User: A tyrosine on one of the target's helices sits amid a cluster of nanobody side chains. The target is a DUF6455 domain-containing protein from Methyloceanibacter.

Target sequence: MPNSRLLWPTREELRQRYELMDRMMETRGVDVLAALRVDGGLAFIEARAKCRYCQHEGVCRHWLASEGQRGPADFCPNAAFFKSLIES

Starting nanobody: EVQLVESGGGLVQPGGSLRLSCTASGMISSINAMGWYRQAPGNQRELAATILSSGYTVYADSVKGRFTISRDKNTVYLQMNSLKPEDTAVYYCHLELRTFGIYSPQYWGQGTQVTVSS

Backbone model:
């Protein structure tokens, strides 16, 4: 195991949460390259962390299943970040 | 190597308060998050509260309004007010270091017992 001290969350759980974020960005039409450049990449790291600790995973999955047709993604801690990048 | 030193657990009556603290030491790069997870007997370890380097905080719904997390440099604090028997658990300090990769380095304390009993 690459790092036995990292017992929680698992590597697979991290991938699943980052997949949700990627799907949110795709559904919202967010420019990923632009997102990676904000604040030298630190804004993207912050966005990943917000998704890792997010308490709205179930709502997020449901919203994505509707392909965004259930209205604004106001539950998402990254909503403002994504909005700023859609308009750029 | 990174070490986490926890303190502040104990036995308290319902309605009481405790303050947990955890100090990270050793080879610490940029901190992404520090916080507290808890595990009651028979349950999975769950997030109680975390604070990101930006100051953004996350609380489990079950503790919101009663617990307050704060951080001063490498020390994280959890003020636990209005404690309930349901808060009885081992509380583990958690440290996440910043990385641009998929998997961030994470470290755990040894745990401190909090018991809320009438």
């Amino acid at each position: 195991m690459p790092n036995s001290r990292l017992l929680w969350p698992t590597r697979e759980e991290l991938r699943q949460r980052y997949e949700l974020m990627d799907r949110m960005m795709e559904t919202r039409g967010v420019d990923v390259l632009a997102a990676l450049r904000v604040d030298g990449g630190l804004a993207f790291i912050e966005a990943r962390a917000k998704c890792r600790y997010c308490q709205h995973e179930g709502v997020c999955r449901h919203w994505l299943a509707s392909e965004g047709q259930r209205g604004p993604a106001d539950f998402c801690p990254n909503a403002a970040f994504f909005k700023s990048l859609i308009e750029s | 190597e990174v070490q986490l030193v926890e303190s502040g657990g104990g036995l308290v009556q319902p309605g009481g308060s405790l303050r947990l603290s955890c100090t990270a030491s050793g080879m610490i790069s940029s901190i992404n998050a520090m916080g507290w997870y808890r595990q009651a007997p028979g349950n999975q370890r769950e997030l109680a509260a975390t604070i990101l380097s930006s100051g953004y905080t996350v609380y489990a719904d079950s503790v919101k309004g009663r617990f307050t997390i704060s951080r001063d440099k490498n020390t994280v604090y959890l003020q636990m007010n209005s404690l309930k028997p349901e808060d009885t658990a081992v509380y583990y300090c958690h440290l996440e270091l910043r990385t641009f990769g998929i998997y961030s380095p994470q470290y755990w304390g040894q745990g401190t017992q909090v018991t809320v009993s009438s």

What surrounds that tyrosine?

Advisor: It is the target's Tyr53, numbering each chain sequentially rather than by an antibody scheme. The binder's Ala33, Thr50, Leu52, Val58, His94 and Glu96 lie against it, and Glu96 also forms a salt bridge with target Arg52. Every structure here, and every gain, loss or tie, is a computational estimate rather than a measurement.

User: All changes are in the binder, and each mutant is compared with the working design, the best so far. Tyr56 in CDR2 rests on target Lys50, while Ser104 in CDR3 has no steady partner. Is Y56E with S104V a gain, a loss or neutral?

Advisor: A large predicted loss, with no reliable pose. Glutamate could pair with lysine, but the ring may offer more by covering its hydrocarbon stem. Valine could also be responsible.

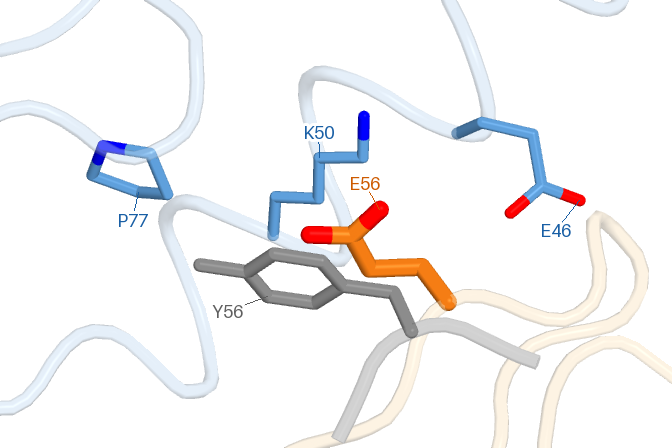
Y56E near target Glu46, Lys50 and Pro77, with the old side chain gray, the new one orange and target residues blue. These views use one predicted model apiece and draw its polar contacts as dashes; the text counts only contacts that most of the models share.

User: Binder Ser54 in CDR2 hydrogen-bonds to target Glu46. What happens with S54N plus S104K?

Advisor: Predicted binding gets much weaker, and the model finds no convincing placement. Asparagine may disturb that bond, or lysine may be repelled by nearby target arginines.

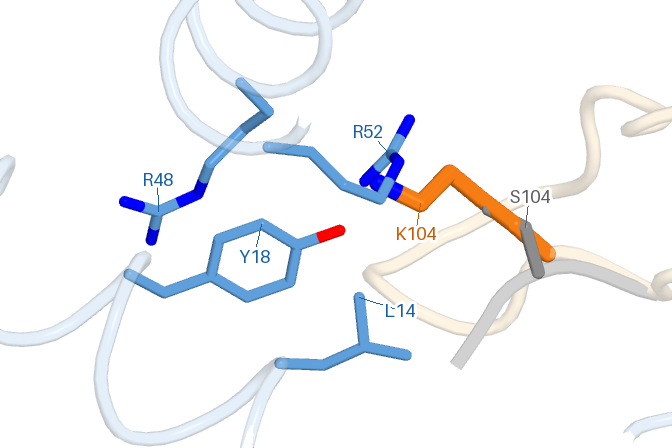
S104K overlaid on the earlier pose, near target Leu14, Tyr18, Arg48 and Arg52.

User: Binder Asn32 in CDR1 grazes target Ile45, Ala49 and Arg52, while Leu52 in CDR2 sits on Ala49 and Tyr53. Would N32Y with L52R tighten or loosen the grip?

Advisor: Loosen it sharply, the model predicts, leaving the pose uncertain. Arginine brings charge to a hydrophobic contact, and tyrosine may crowd the helix.

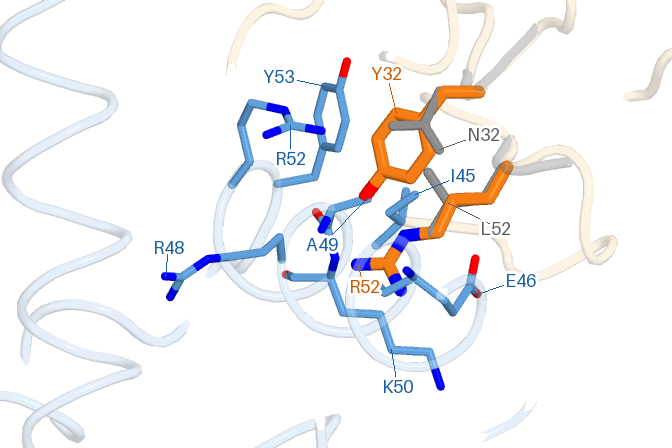
L52R and N32Y overlaid on the earlier pose, along the target stretch from Ile45 to Tyr53.

User: In CDR3, Arg98 leans on target Ile45 and Thr99 brushes it. How would you label R98E, T99V and S104E together?

Advisor: A predicted loss, without a dependable structure. The glutamates make the loop much more negative, but no single cause can be picked out.

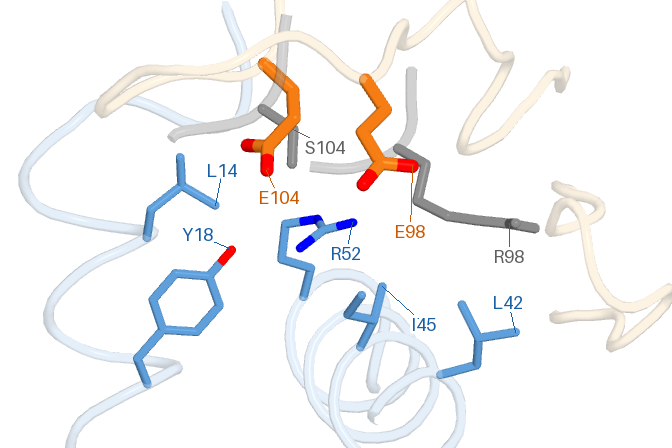
S104E and R98E with target Leu14, Tyr18, Leu42, Ile45 and Arg52.

User: What if we go with S54R and Y103F? The serine bonds to target Glu46, and the CDR3 tyrosine lies against target Arg11 and Leu14.

Advisor: Predicted binding is roughly unchanged. Binder Arg54 forms salt bridges with target Asp39 and Glu46, while Phe103 keeps Arg11 but loses Leu14. The effects may cancel, or both may be small.

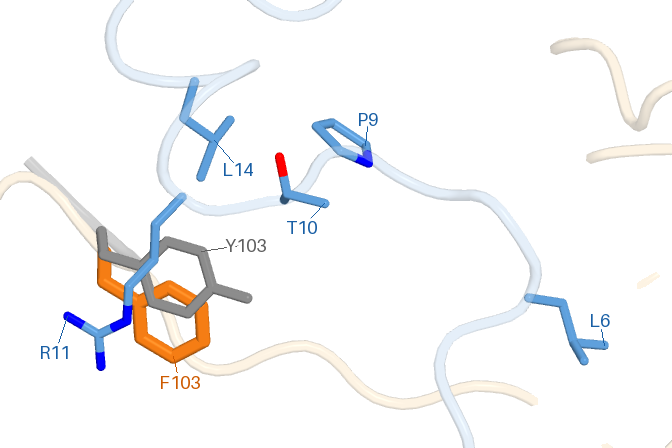
Y103F near target Pro9, Arg11 and Leu14.

User: Does pairing Y103F with Y56E, which removes the ring on target Lys50, tighten or loosen things?

Advisor: It is expected to loosen them greatly, and no trustworthy pose emerges. Y103F was tolerated alongside S54R, whereas both Y56E mutants fare badly, so suspicion falls on the glutamate.

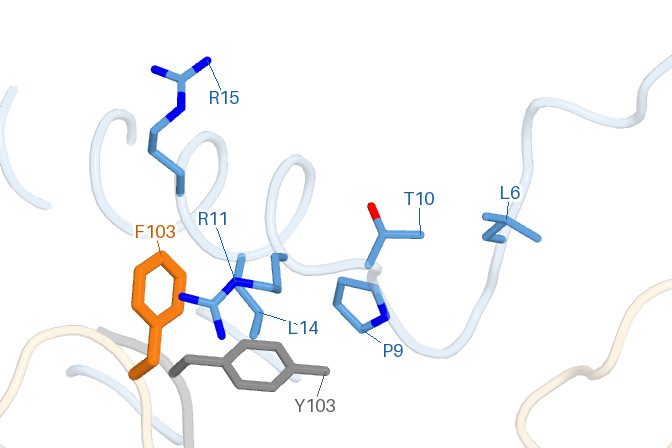
Y103F beside target Arg11, Leu14 and Arg15.

User: Neither binder Ser53, in CDR2, nor Ser104 has a steady contact. Gain, loss or neutral for S53T with S104N?

Advisor: Neutral, by prediction. Thr53 stays unengaged and Asn104 just reaches target Arg52. Binder Tyr56 picks up target Pro77, perhaps offsetting the loss of His94's contact with target Tyr53 and Ile102's backbone bond to target Tyr18.

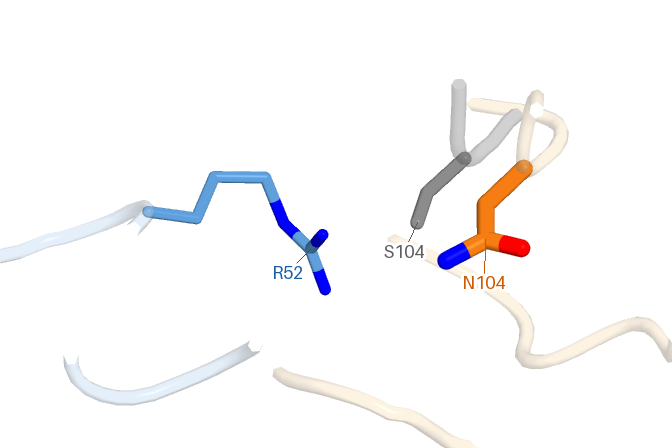
S104N beside target Arg52.

User: Binder Leu52 covers target Ala49 and Tyr53, and Gln106 in CDR3 skims target Trp8 and Pro9. What do L52H and Q106M do?

Advisor: Computed binding weakens, and the placement is unreliable. Histidine may be too polar for that patch, though methionine could contribute.

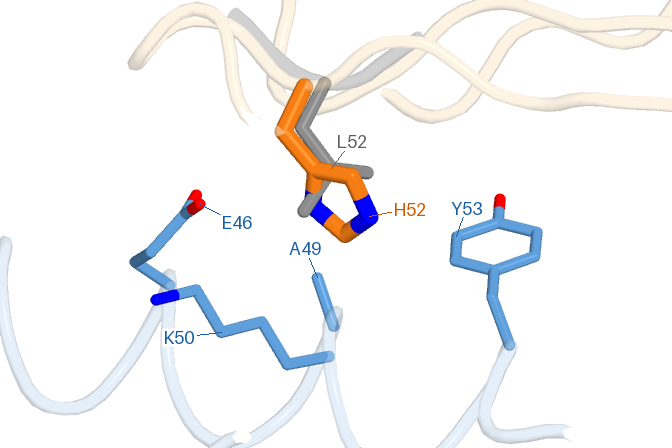
L52H among target Glu46, Ala49, Lys50 and Tyr53.

User: Binder Val58 in CDR2 also touches target Tyr53. Would L52F with V58Y tighten or loosen the grip?

Advisor: Likely neither, in the model. The pose shifts, and Phe52 spreads over target Glu46, Ala49, Lys50 and Tyr53. Tyr58 reaches target Cys54, Gln55 and Pro77, hydrogen-bonding to His56 and the Gln55 backbone. Position 52 seems to accept nonpolar bulk, but the extra contacts bring no clear benefit.

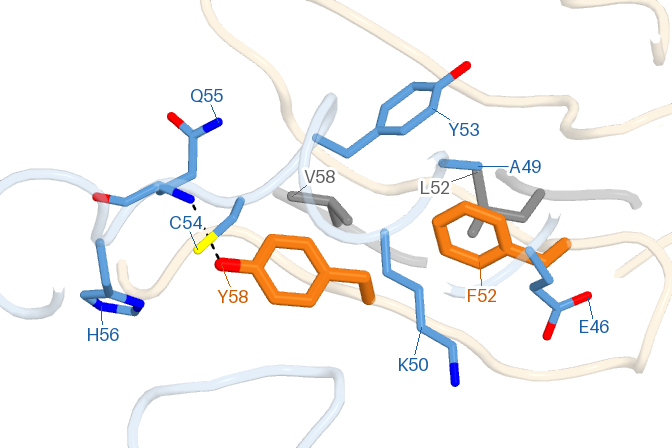
L52F and V58Y along the target stretch from Glu46 to His56.

User: Binder Arg98 rests on target Ile45, while Ile102 in CDR3 packs against target Tyr18 and bonds to it through the backbone. Your label for R98K with I102S?

Advisor: Predicted neutral. Lys98 has no steady contact, and Ser102 keeps only the backbone bond, so neither original side chain looks essential.

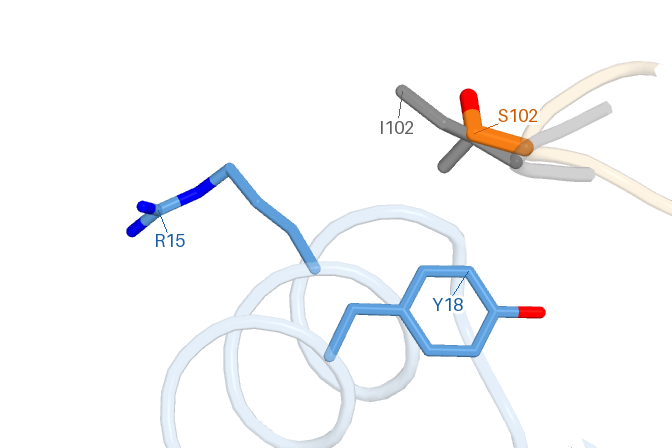
I102S near target Arg15 and Tyr18.

User: What happens with A33I, Y56F and Y103G? The old residues touch target Tyr53, Lys50, and Arg11 with Leu14, respectively.

Advisor: Binding is predicted to weaken. Ile33 and Phe56 keep their partners, but Gly103 scarcely reaches Arg11. The pose moves, bringing binder Leu47 onto target Leu6 and taking Leu52 and His94 off target Tyr53. Crowding at 33 or the missing ring at 103 could explain it.

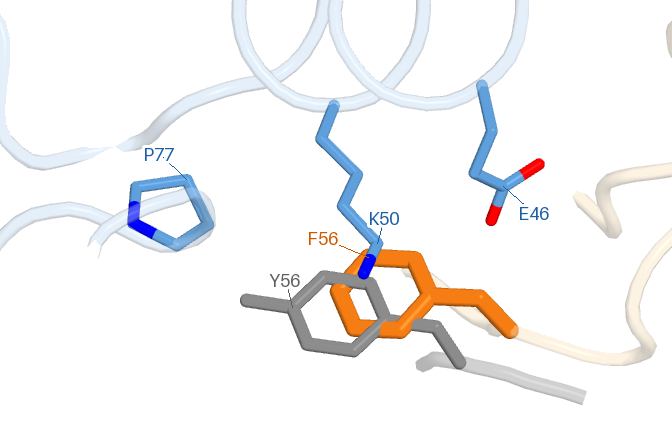
Y56F near target Glu46, Lys50 and Pro77.

User: Tighter or looser with N32T and Y56W? The asparagine grazes the target helix around Ala49, and the tyrosine lies on target Lys50.

Advisor: Tighter, the model predicts, and this becomes the working design. Trp56 spans target Lys50 and Pro77, while Thr32 only brushes Ala49 and Arg52. The broader ring is a plausible reason, though the changes are not tested separately.

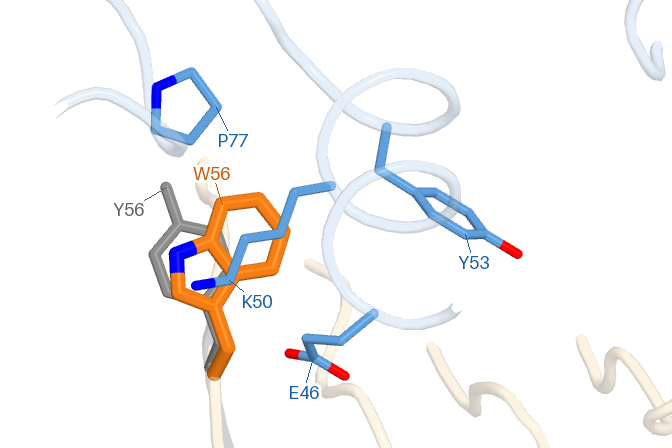
Y56W with target Glu46, Lys50, Tyr53 and Pro77.

User: Binder Tyr59 in CDR2 hardly reaches target Gln55, and Gly101 in CDR3 has no steady contact. Gain, loss or neutral for Y59F with G101A?

Advisor: A predicted gain, and both are carried forward. The contacts are unchanged and don't explain it. Alanine might stiffen the loop.

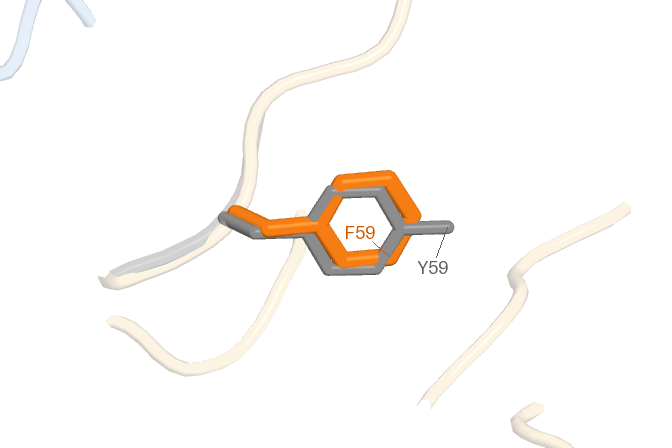
Y59F, with no target residue close enough to draw.

User: Binder Trp56 covers target Lys50 and Pro77, and Phe100 in CDR3 sits on target Ile45. What comes of W56F with F100R?

Advisor: Predicted binding drops. Phe56 still touches both partners, but Arg100 finds no steady contact, and packing rearranges around target Leu6 and Trp8. Uncovering Ile45 may be the cost, as may the smaller ring at 56.

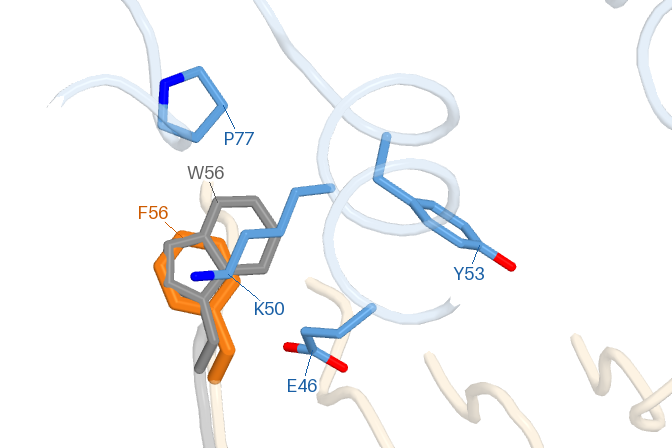
W56F near target Glu46, Lys50, Tyr53 and Pro77.

User: Binder Thr50 in CDR2 meets target Tyr53, Arg98 now lies on Leu42 and Ile45, and Gln106 on Trp8. Would T50V, R98F and Q106D tighten or loosen the hold?

Advisor: Loosen it, by prediction. Each replacement keeps those partners, and although binder Ala33 leaves target Tyr53, Trp56 moves onto it. The contacts offer no clear explanation.

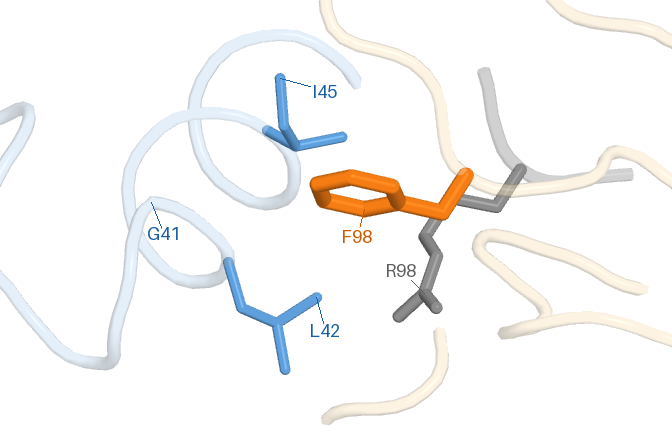
R98F beside target Gly41, Leu42 and Ile45.

User: Binder Ala33 in CDR1 sits against target Tyr53, and Ser54 bonds to target Glu46. How do you label A33R with S54F?

Advisor: A large predicted loss, with no credible pose. Arginine probably overfills the space beside Tyr53, and phenylalanine's side chain cannot hydrogen-bond to Glu46.

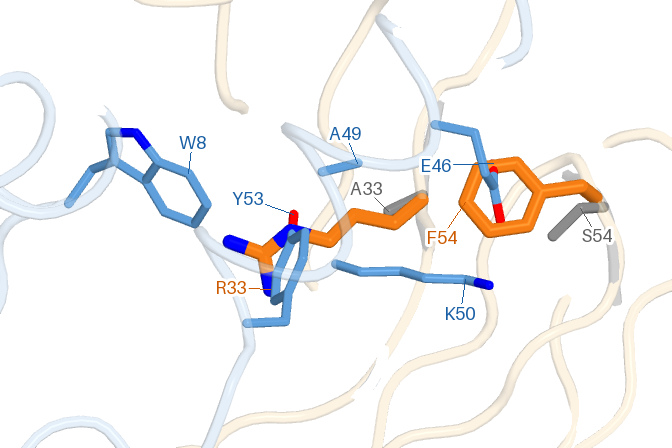
S54F and A33R overlaid on the earlier pose, near target Trp8, Glu46, Ala49, Lys50 and Tyr53.

User: Binder Ser53 is unengaged, His94 at the base of CDR3 now touches target Trp8, and Ser104 grazes target Arg52. What happens with S53T, H94M and S104P?

Advisor: Predicted binding improves, and all three join the working design. Met94 packs against target Tyr53 and Pro104 against Leu7 and Arg52, while Thr53 remains free. Framework Tyr37 and Leu47 take over target Trp8 from Glu96 and Gln106, and Ile102 regains its backbone bond to target Tyr18. Methionine may fit better and proline may brace the loop, but the credit cannot be divided.

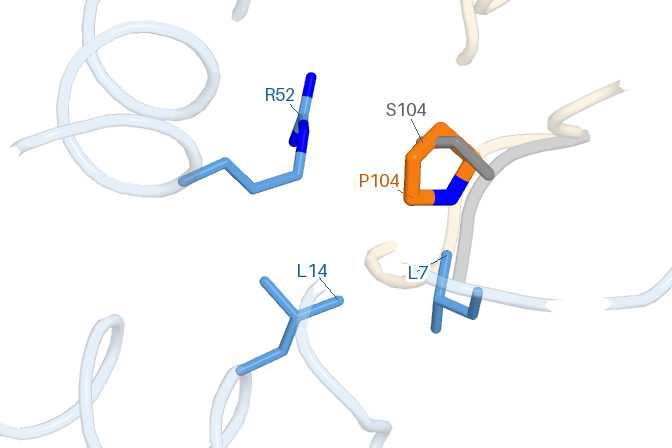
S104P with target Leu7, Leu14 and Arg52.

User: Binder Met94, Glu96 and Gln106 all contact target Tyr53, the latter two with hydrogen bonds. Glu96 also pairs with target Arg52, and Gln106 meets Leu7 and the Trp8 backbone. Tighter or looser with M94N, E96W and Q106V?

Advisor: Far looser, the model predicts. The pose shifts and Asn94 barely reaches the target. Trp96 lies on target Trp8 and Arg52 and still bonds to Tyr53, but the salt bridge is gone. Val106 only packs on Trp8. Dismantling this polar network probably matters.

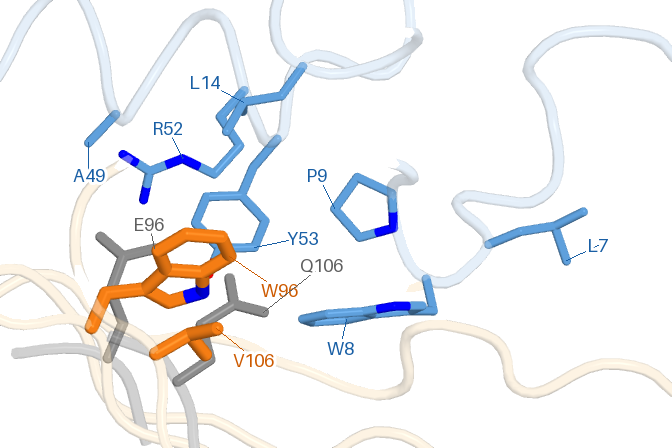
E96W and Q106V among target Leu7, Trp8, Arg52 and Tyr53.

User: Which design comes out best overall?

Advisor: The one carrying N32T, S53T, Y56W, Y59F, H94M, G101A and S104P. It is predicted to bind far better than the start, with a confidently modelled interface.

Its sequence: EVQLVESGGGLVQPGGSLRLSCTASGMISSITAMGWYRQAPGNQRELAATILTSGWTVFADSVKGRFTISRDKNTVYLQMNSLKPEDTAVYYCMLELRTFAIYPPQYWGQGTQVTVSS

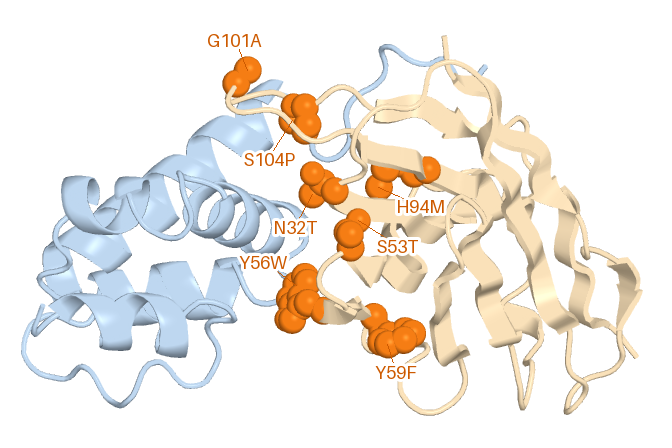
The final complex, target pale blue and binder pale orange, with side chains that differ from the start as orange spheres.

User: So what does this target want from a binder?

Advisor: The predictions favor enclosing target Tyr53 with a small residue at binder position 33, threonine at 50 and nonpolar side chains at 47, 52 and 94. Glu96 and Gln106 hydrogen-bond to that tyrosine, and Glu96 also pairs with target Arg52.

Around this core, they favor a broad aromatic at 56 over target Lys50 and Pro77, and serine or arginine at 54 for target Glu46. In CDR3, Phe100 covers target Ile45, a ring at 103 meets Arg11, Pro104 fits against Leu7 and Arg52, and the backbone at 100 to 102 bonds to Arg48 and Tyr18. Framework Tyr37, Leu47 and Trp108 gather around target Trp8.

They argue against glutamate at 56, bulk at 33, charged or polar residues at 52, charge at 104, and giving up Glu96 or Gln106. Since every mutant combines changes, these preferences are inferences about individual positions.